# A nanobody on the loops of a cupredoxin domain

The binder covers a patch of loops and neighboring strands on a cupredoxin domain-containing protein from Jiella. Here small residues and a proline lie near a tyrosine and a glutamate.

Target sequence: MASLSPAAFFRTALFTAACLAEFAVSPVSSAAAADVPTFEMTLKDHVFTPSEIEVPANQRFQIKLTNEDATPDEFDSHDLRVEKVVGGGQTGIIRIQPLVPGRYMFMGEYHAATARGVVTAK

Starting nanobody: QVQLVESGGGLVQAGGSLRLSCVVSGSILGVIMAGWYRQAPGKQRELVAAIYHGGWIYYVDSVKGRFTISKDNAKKTVYLQMNSLKPEDTADYFCNLLFRGSEPKSVWGQGTQVTVSS

Folding the sequences together gives this model.
Amino acid sequence: MASLSPAAFFRTALFTAACLAEFAVSPVSSAAAADVPTFEMTLKDHVFTPSEIEVPANQRFQIKLTNEDATPDEFDSHDLRVEKVVGGGQTGIIRIQPLVPGRYMFMGEYHAATARGVVTAK
Amino acid sequence: QVQLVESGGGLVQAGGSLRLSCVVSGSILGVIMAGWYRQAPGKQRELVAAIYHGGWIYYVDSVKGRFTISKDNAKKTVYLQMNSLKPEDTADYFCNLLFRGSEPKSVWGQGTQVTVSS
């Protein structure tokens, strides 16, 4: 008499748990990790390459800056409101808040005569 | 106007020590880097040591553990303590300051000669 009712509830609980576990594990984590736009940039001989990048407006993005010079430099931008030192031979991540459409200047503060660039948000 | 005067160079035997001084006349407001460069005859000028704003310090590999850069803001002086000197350290040594601005500007001293004899 009680065995049929408990088995029905047990089956319903198993299906719900299995579905939730499957959705939670794989696709959401991968998609979230892929959502941050990352722009690679190199500093060598006190020059940024590329020196101009186009980024999506109104969303976060980051620049992965590899400094191939032996000396540190500072990715410096009043327009982007960031200051980040990247040591010689090191890679730094520069995280930038959402930008309205426009042009945003940056420089390598210790070598500003040559280390310059522009971010264009569209 | 800012001027830099180096002193403390001279002739020293290998294994010896020297302390270079760079005295700044004028304002040090807005300095973002203070450095020592050297140039041996027939060679390009190279950065030896630097203090950056924010506390970063750089040494070229050939002087690590032997040279120490420091500063005294009250005396407006940048120092280079050079220990365990080697003949290959022989060069003219130049002080440099970099000032913050929309186009950061370097100021250079006249240099002081260091000669290390074997």

In the nanobody's first binding loop, CDR1, I32 meets target E109 and Y110. CDR2 spans target A70, T71, P72, V85, G87 and Y110, while CDR3 reaches target M107, E109, Y110 and A112.

However believable, the structures and binding effects here are computed, not measured. Each round edits the parent, the best design so far. Edited positions are always the binder's, and numbering is sequential along each chain.

## CDR1 and CDR2 beside target Y110

Round 1. I32 rests on target E109 and Y110, and H53 hydrogen-bonds to that tyrosine. What follows from I to W at position 32 and H to K at position 53?

Prediction: The pair is computed to be highly unfavorable, with no reliable binding pose. Crowding or a lost hydrogen bond could be responsible.

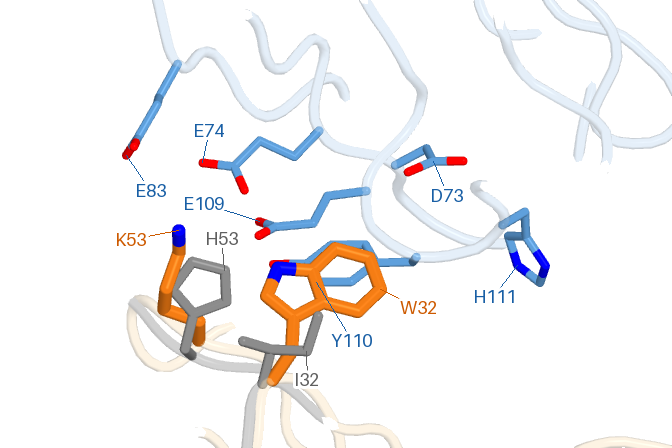
I to W at position 32 and H to K at position 53 on the parent's pose, old side chains gray, new orange, and target residues, including E109 and Y110, blue. Here and below, any dashes link polar atoms that lie close in one sampled model; the text counts only contacts that most of the models share.

Round 2. H53 hydrogen-bonds to target Y110, while G54 has no lasting contact. What about H to D at position 53 and G to A at position 54?

Prediction: The edits are expected to enhance affinity, and this design becomes the parent. D53 keeps the hydrogen bond, and A54 meets target V85. The added methyl group may supply useful nonpolar contact, though neither edit is tested alone.

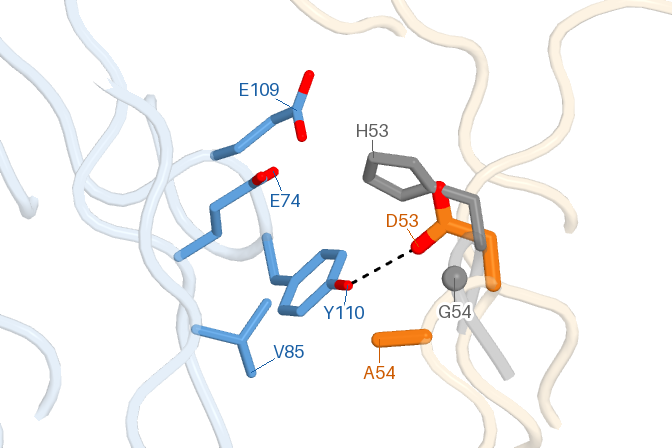
H to D at position 53 and G to A at position 54, near target V85 and Y110.

## CDR3 and the neighboring loops

Round 3. E103 grazes target R116, and P104 lies against target M107 and A112. How do E to W at position 103 and P to G at position 104 fare?

Prediction: The predicted effect is about neutral, so the parent stays. W103 contacts target M107 and R116, while G104 only brushes target A112 and A113. Binder R100 gains a salt bridge to target E74, and binder G101 a backbone hydrogen bond to target E109. These gains may just offset the lost proline packing.

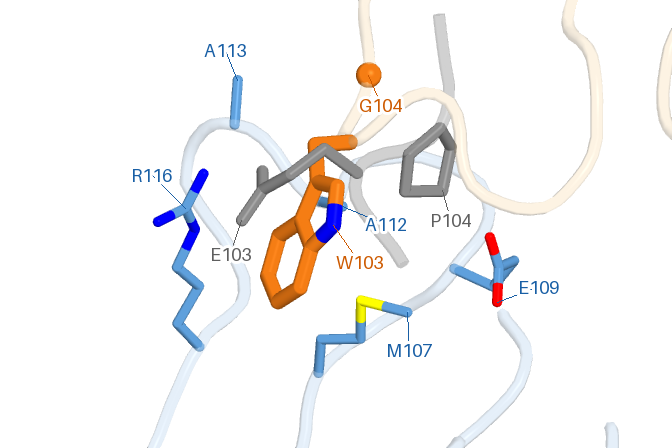
E to W at position 103 and P to G at position 104, near target M107, A112 and R116.

Round 4. Y52 contacts target P72 and Y110, and S102 skims target M107. What comes of Y to L at position 52 and S to R at position 102?

Prediction: The predicted effect is strongly negative, and no convincing complex forms. Leucine may fit the two target rings less well than tyrosine.

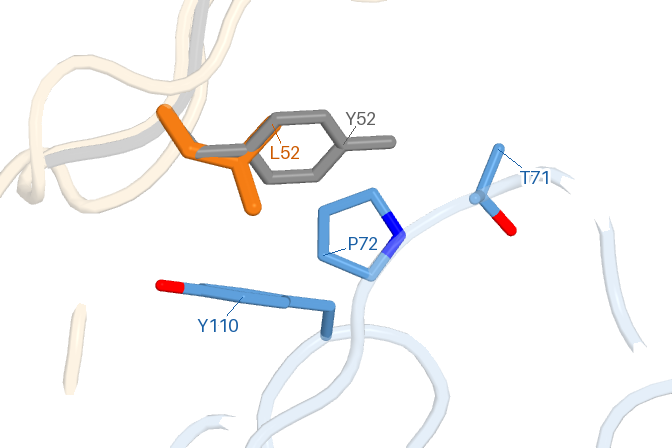
Y to L at position 52, overlaid near target P72 and Y110.

Round 5. W56 covers target P72, V85 and G87, and S102 grazes target M107. What about W to R at position 56 and S to N at position 102?

Prediction: This is expected to reduce affinity sharply, leaving the pose uncertain. A flexible, charged arginine probably suits that uncharged patch poorly.

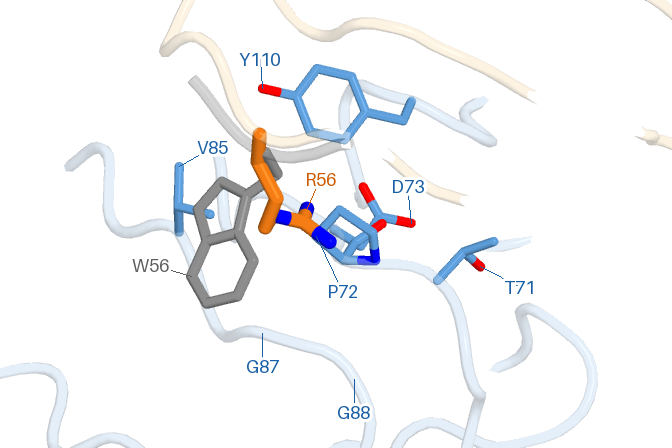
W to R at position 56, overlaid near target P72, V85 and G87.

Round 6. I32 and L98 both touch target Y110, and I32 also meets target E109. What do I to Y at position 32 and L to K at position 98 do?

Prediction: They are computed to be very unfavorable, with no dependable pose. Extra bulk or charge may disrupt packing around the target tyrosine.

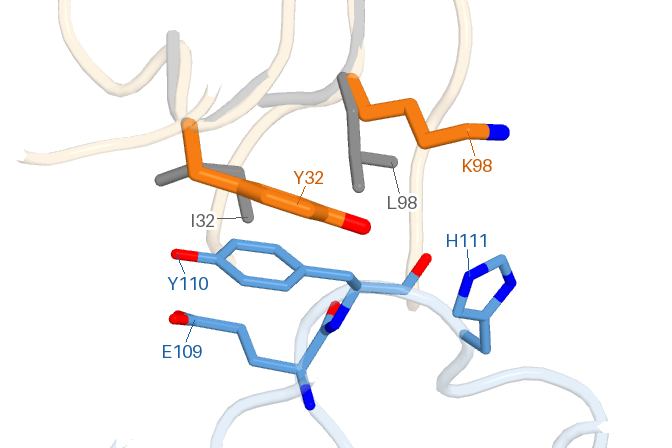
I to Y at position 32 and L to K at position 98, overlaid near target E109 and Y110.

Round 7. S102 and E103 lightly brush target M107 and R116, respectively. How do S to Y at position 102 and E to G at position 103 compare?

Prediction: The predicted effect is negative. Y102 settles against target M107, G103 has no steady partner, and binder P104 trades target M107 and A112 for A113. Shifting the proline may cost more than the tyrosine adds.

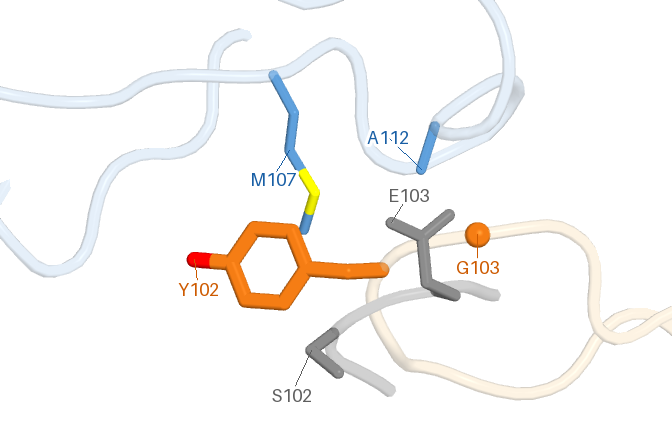
S to Y at position 102 and E to G at position 103, parent overlaid, near target M107 and A112.

## Around target A70, P72 and Y110

Round 8. Y58 lies on target A70 and T71, and S102 skims target M107. What follows from Y to E at position 58 and S to R at position 102?

Prediction: A large reduction in affinity is expected, with no clear pose. Glutamate may be a poor substitute for a broad ring, although R102 could also contribute.

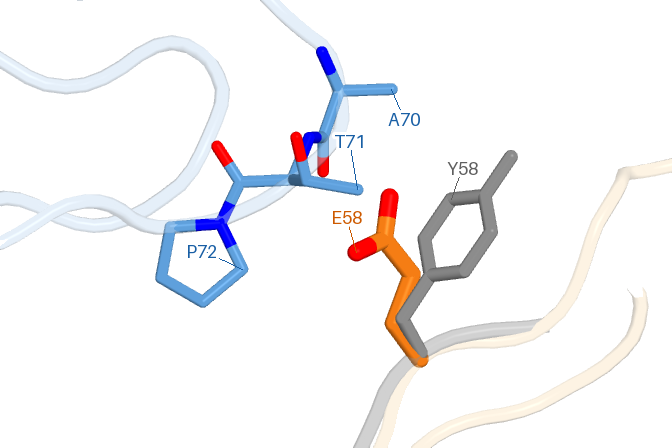
Y to E at position 58, overlaid near target A70 and T71.

Round 9. Y52 meets target P72 and Y110, and Y58 meets target A70 and T71. What about Y to W at position 52 and Y to I at position 58?

Prediction: The pair is computed to be highly unfavorable, and placement is unreliable. Both sites may be sensitive to shape.

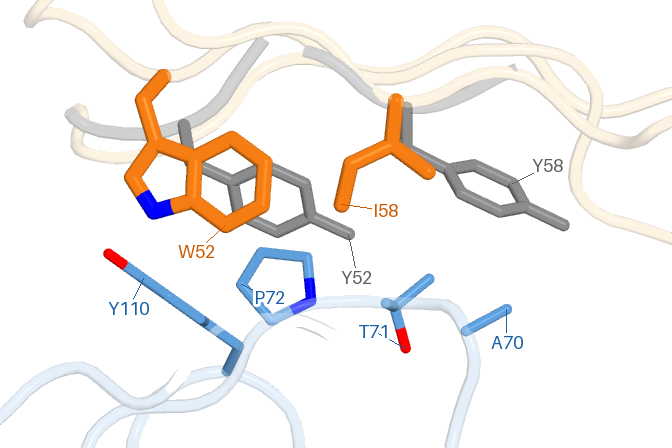
Y to W at position 52 and Y to I at position 58, overlaid near target A70, P72 and Y110.

Round 10. From those same contacts, what does the reverse do: Y to I at position 52 and Y to W at position 58?

Prediction: Again the predicted effect is strongly negative, without a trustworthy pose. Hydrophobicity alone seems insufficient.

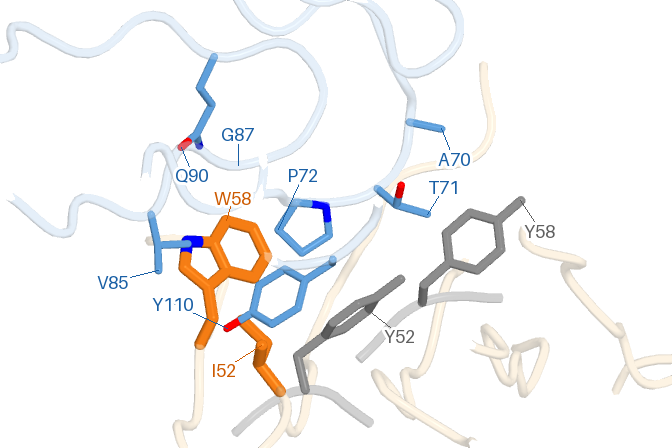
Y to I at position 52 and Y to W at position 58, near target A70, P72 and Y110.

Round 11. Y58 touches target A70 and T71, and L98 touches target Y110. How do Y to F at position 58 and L to E at position 98 fare?

Prediction: They are expected to reduce affinity greatly, and no firm pose emerges. Burying a charge against the target tyrosine could be costly, but the lost hydroxyl may matter too.

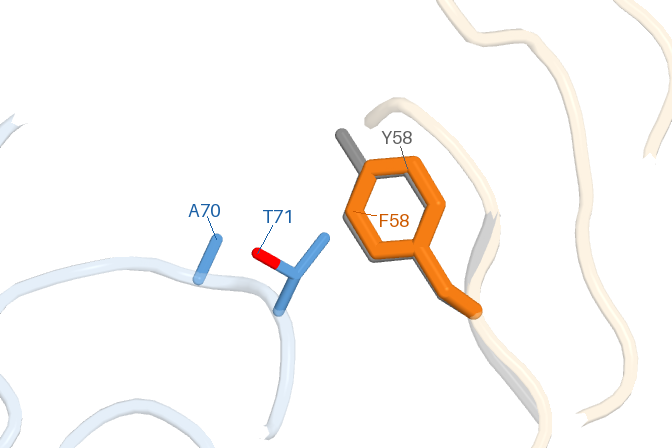
Y to F at position 58, overlaid near target A70 and T71.

Round 12. Y52 contacts target P72 and Y110, while W56 covers target P72, V85 and G87. What comes of Y to F at position 52 and W to V at position 56?

Prediction: The result is computed to be very unfavorable, with the pose unresolved. Valine probably covers too little surface, and phenylalanine's share is unknown.

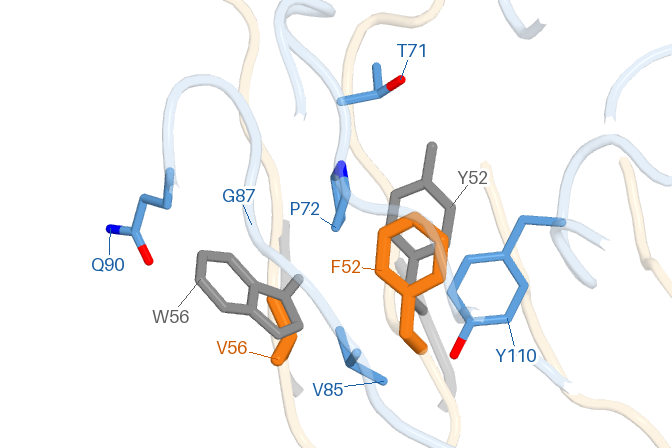
Y to F at position 52 and W to V at position 56, near target P72, V85 and Y110.

Round 13. L98 leans on target Y110, and R100 forms a salt bridge with target E109. What about L to Y at position 98 and R to Y at position 100?

Prediction: The predicted effect is large and negative, with no credible pose. Tyrosine cannot replace the charge pair and may crowd position 98.

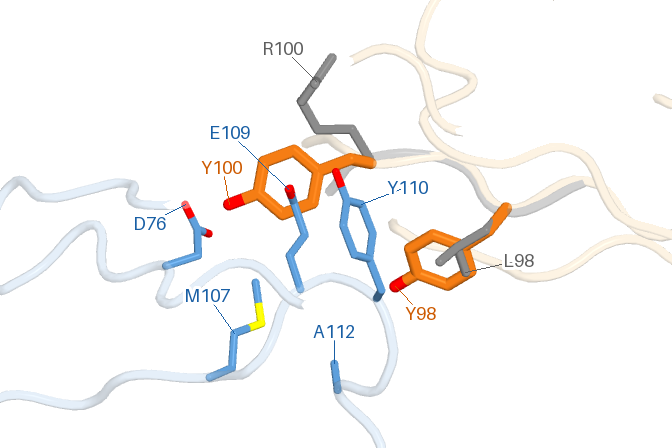
L to Y at position 98 and R to Y at position 100, overlaid near target E109 and Y110.

## CDR2 across target P72 and V85

Round 14. A54 touches target V85, and E103 grazes target R116. What follows from A to I at position 54 and E to P at position 103?

Prediction: The predicted effect is positive, making this the new parent. I54 reaches both target P72 and V85, P103 brushes target A112, and binder P104 gains contact with target E109. Isoleucine may fill nonpolar space while proline steadies CDR3, but their contributions cannot be separated.

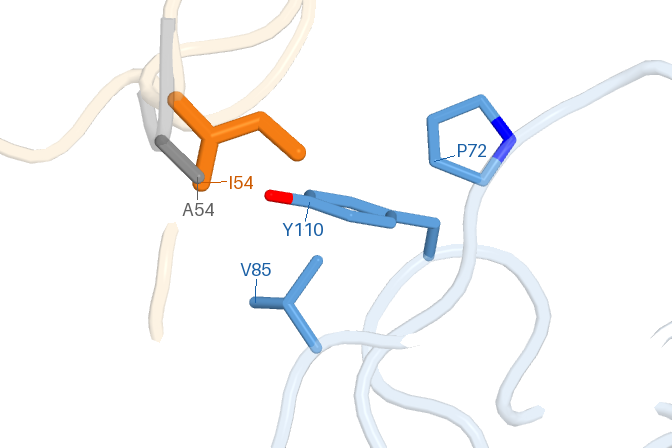
A to I at position 54, near target P72, V85 and Y110.

Round 15. Y52 now contacts target T71, P72 and Y110, while Y58 meets target A70 and T71. How do Y to F at position 52 and Y to G at position 58 fare?

Prediction: Affinity is expected to fall steeply, and the pose is uncertain. Glycine removes an entire packing surface, which may obscure any effect of phenylalanine.

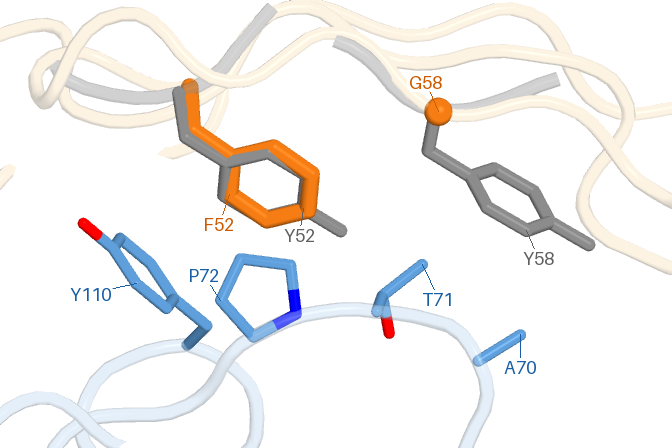
Y to F at position 52 and Y to G at position 58, near target A70, T71 and Y110.

Round 16. W56 now covers target P72, G87 and G88, and Y58 covers target A70 and T71. What about W to L at position 56 and Y to Q at position 58?

Prediction: These edits are computed to be highly unfavorable, yielding no reliable complex. Such small target residues probably favor broad, flat partners.

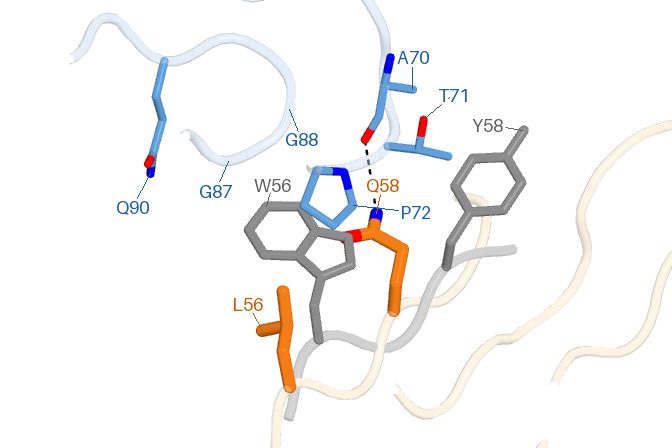
W to L at position 56 and Y to Q at position 58, near target A70, P72 and G87.

Round 17. Y52 and W56 share target P72. What do Y to L at position 52 and W to I at position 56 do?

Prediction: The predicted effect is strongly negative, with no settled pose. Aromatic faces often pack well against proline, which may explain the cost of removing both.

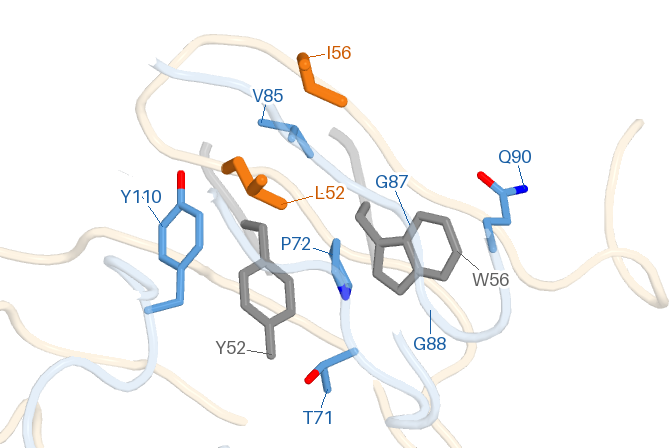
Y to L at position 52 and W to I at position 56, near target P72, G87 and Y110.

Round 18. Y52 meets target T71, P72 and Y110, and I54 meets target P72 and V85. What comes of Y to P at position 52 and I to L at position 54?

Prediction: The pair is expected to reduce affinity severely, leaving placement doubtful. Proline removes the aromatic ring and may distort CDR2, so leucine cannot be judged separately.

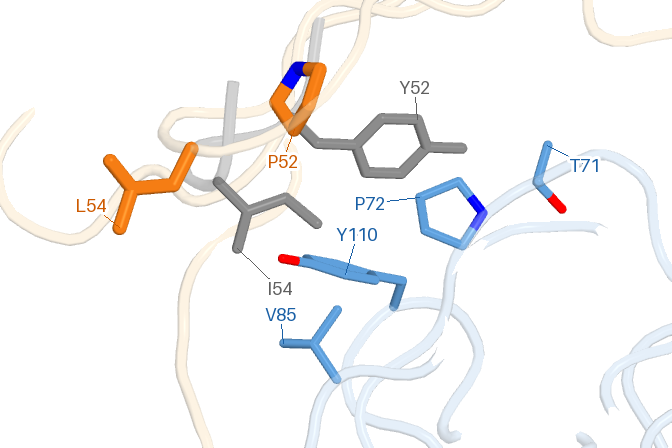
Y to P at position 52 and I to L at position 54, overlaid near target P72, V85 and Y110.

Round 19. W56 rests on target P72, G87 and G88, and Y58 on target A70 and T71. What about W to Y at position 56 and Y to H at position 58?

Prediction: The edits are computed to be unfavorable. H58 keeps both contacts and Y56 retains target P72 and G87, but it loses target G88, and binder I54 loses target P72. Smaller rings seem to preserve the pose while covering less surface.

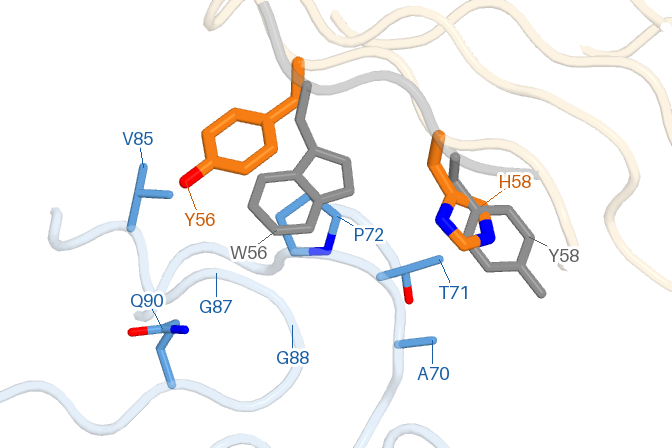
W to Y at position 56 and Y to H at position 58, near target A70, P72 and G88.

## The whole interface

The best design comes from round 14 and is computed to be far more favorable than the start. Its net edits are H to D at position 53, G to I at position 54 and E to P at position 103.

Final nanobody: QVQLVESGGGLVQAGGSLRLSCVVSGSILGVIMAGWYRQAPGKQRELVAAIYDIGWIYYVDSVKGRFTISKDNAKKTVYLQMNSLKPEDTADYFCNLLFRGSPPKSVWGQGTQVTVSS

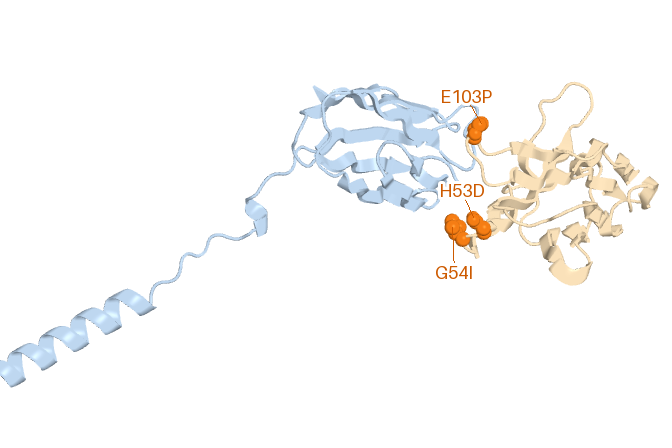
The final complex, target pale blue and binder pale orange, with side chains that differ from the start as orange spheres.

The predictions favor an aromatic CDR2: Y52 against target T71, P72 and Y110, W56 over target P72, G87 and G88, and Y58 on target A70 and T71. They also favor a branched, nonpolar I54 reaching target P72 and V85.

Around target Y110, the favored design keeps the binder's aliphatic I32 and L98 and a hydrogen-bonding D53. In CDR3, positively charged R100 pairs with target E109, and compact P104, preceded by P103, lies against target M107, E109 and A112.

Because edits come in pairs, each single-position preference is an inference. With that caution, the predictions argue against replacing the CDR2 rings, adding bulk at position 32, placing charge or bulk at position 98, or giving up the salt bridge from position 100.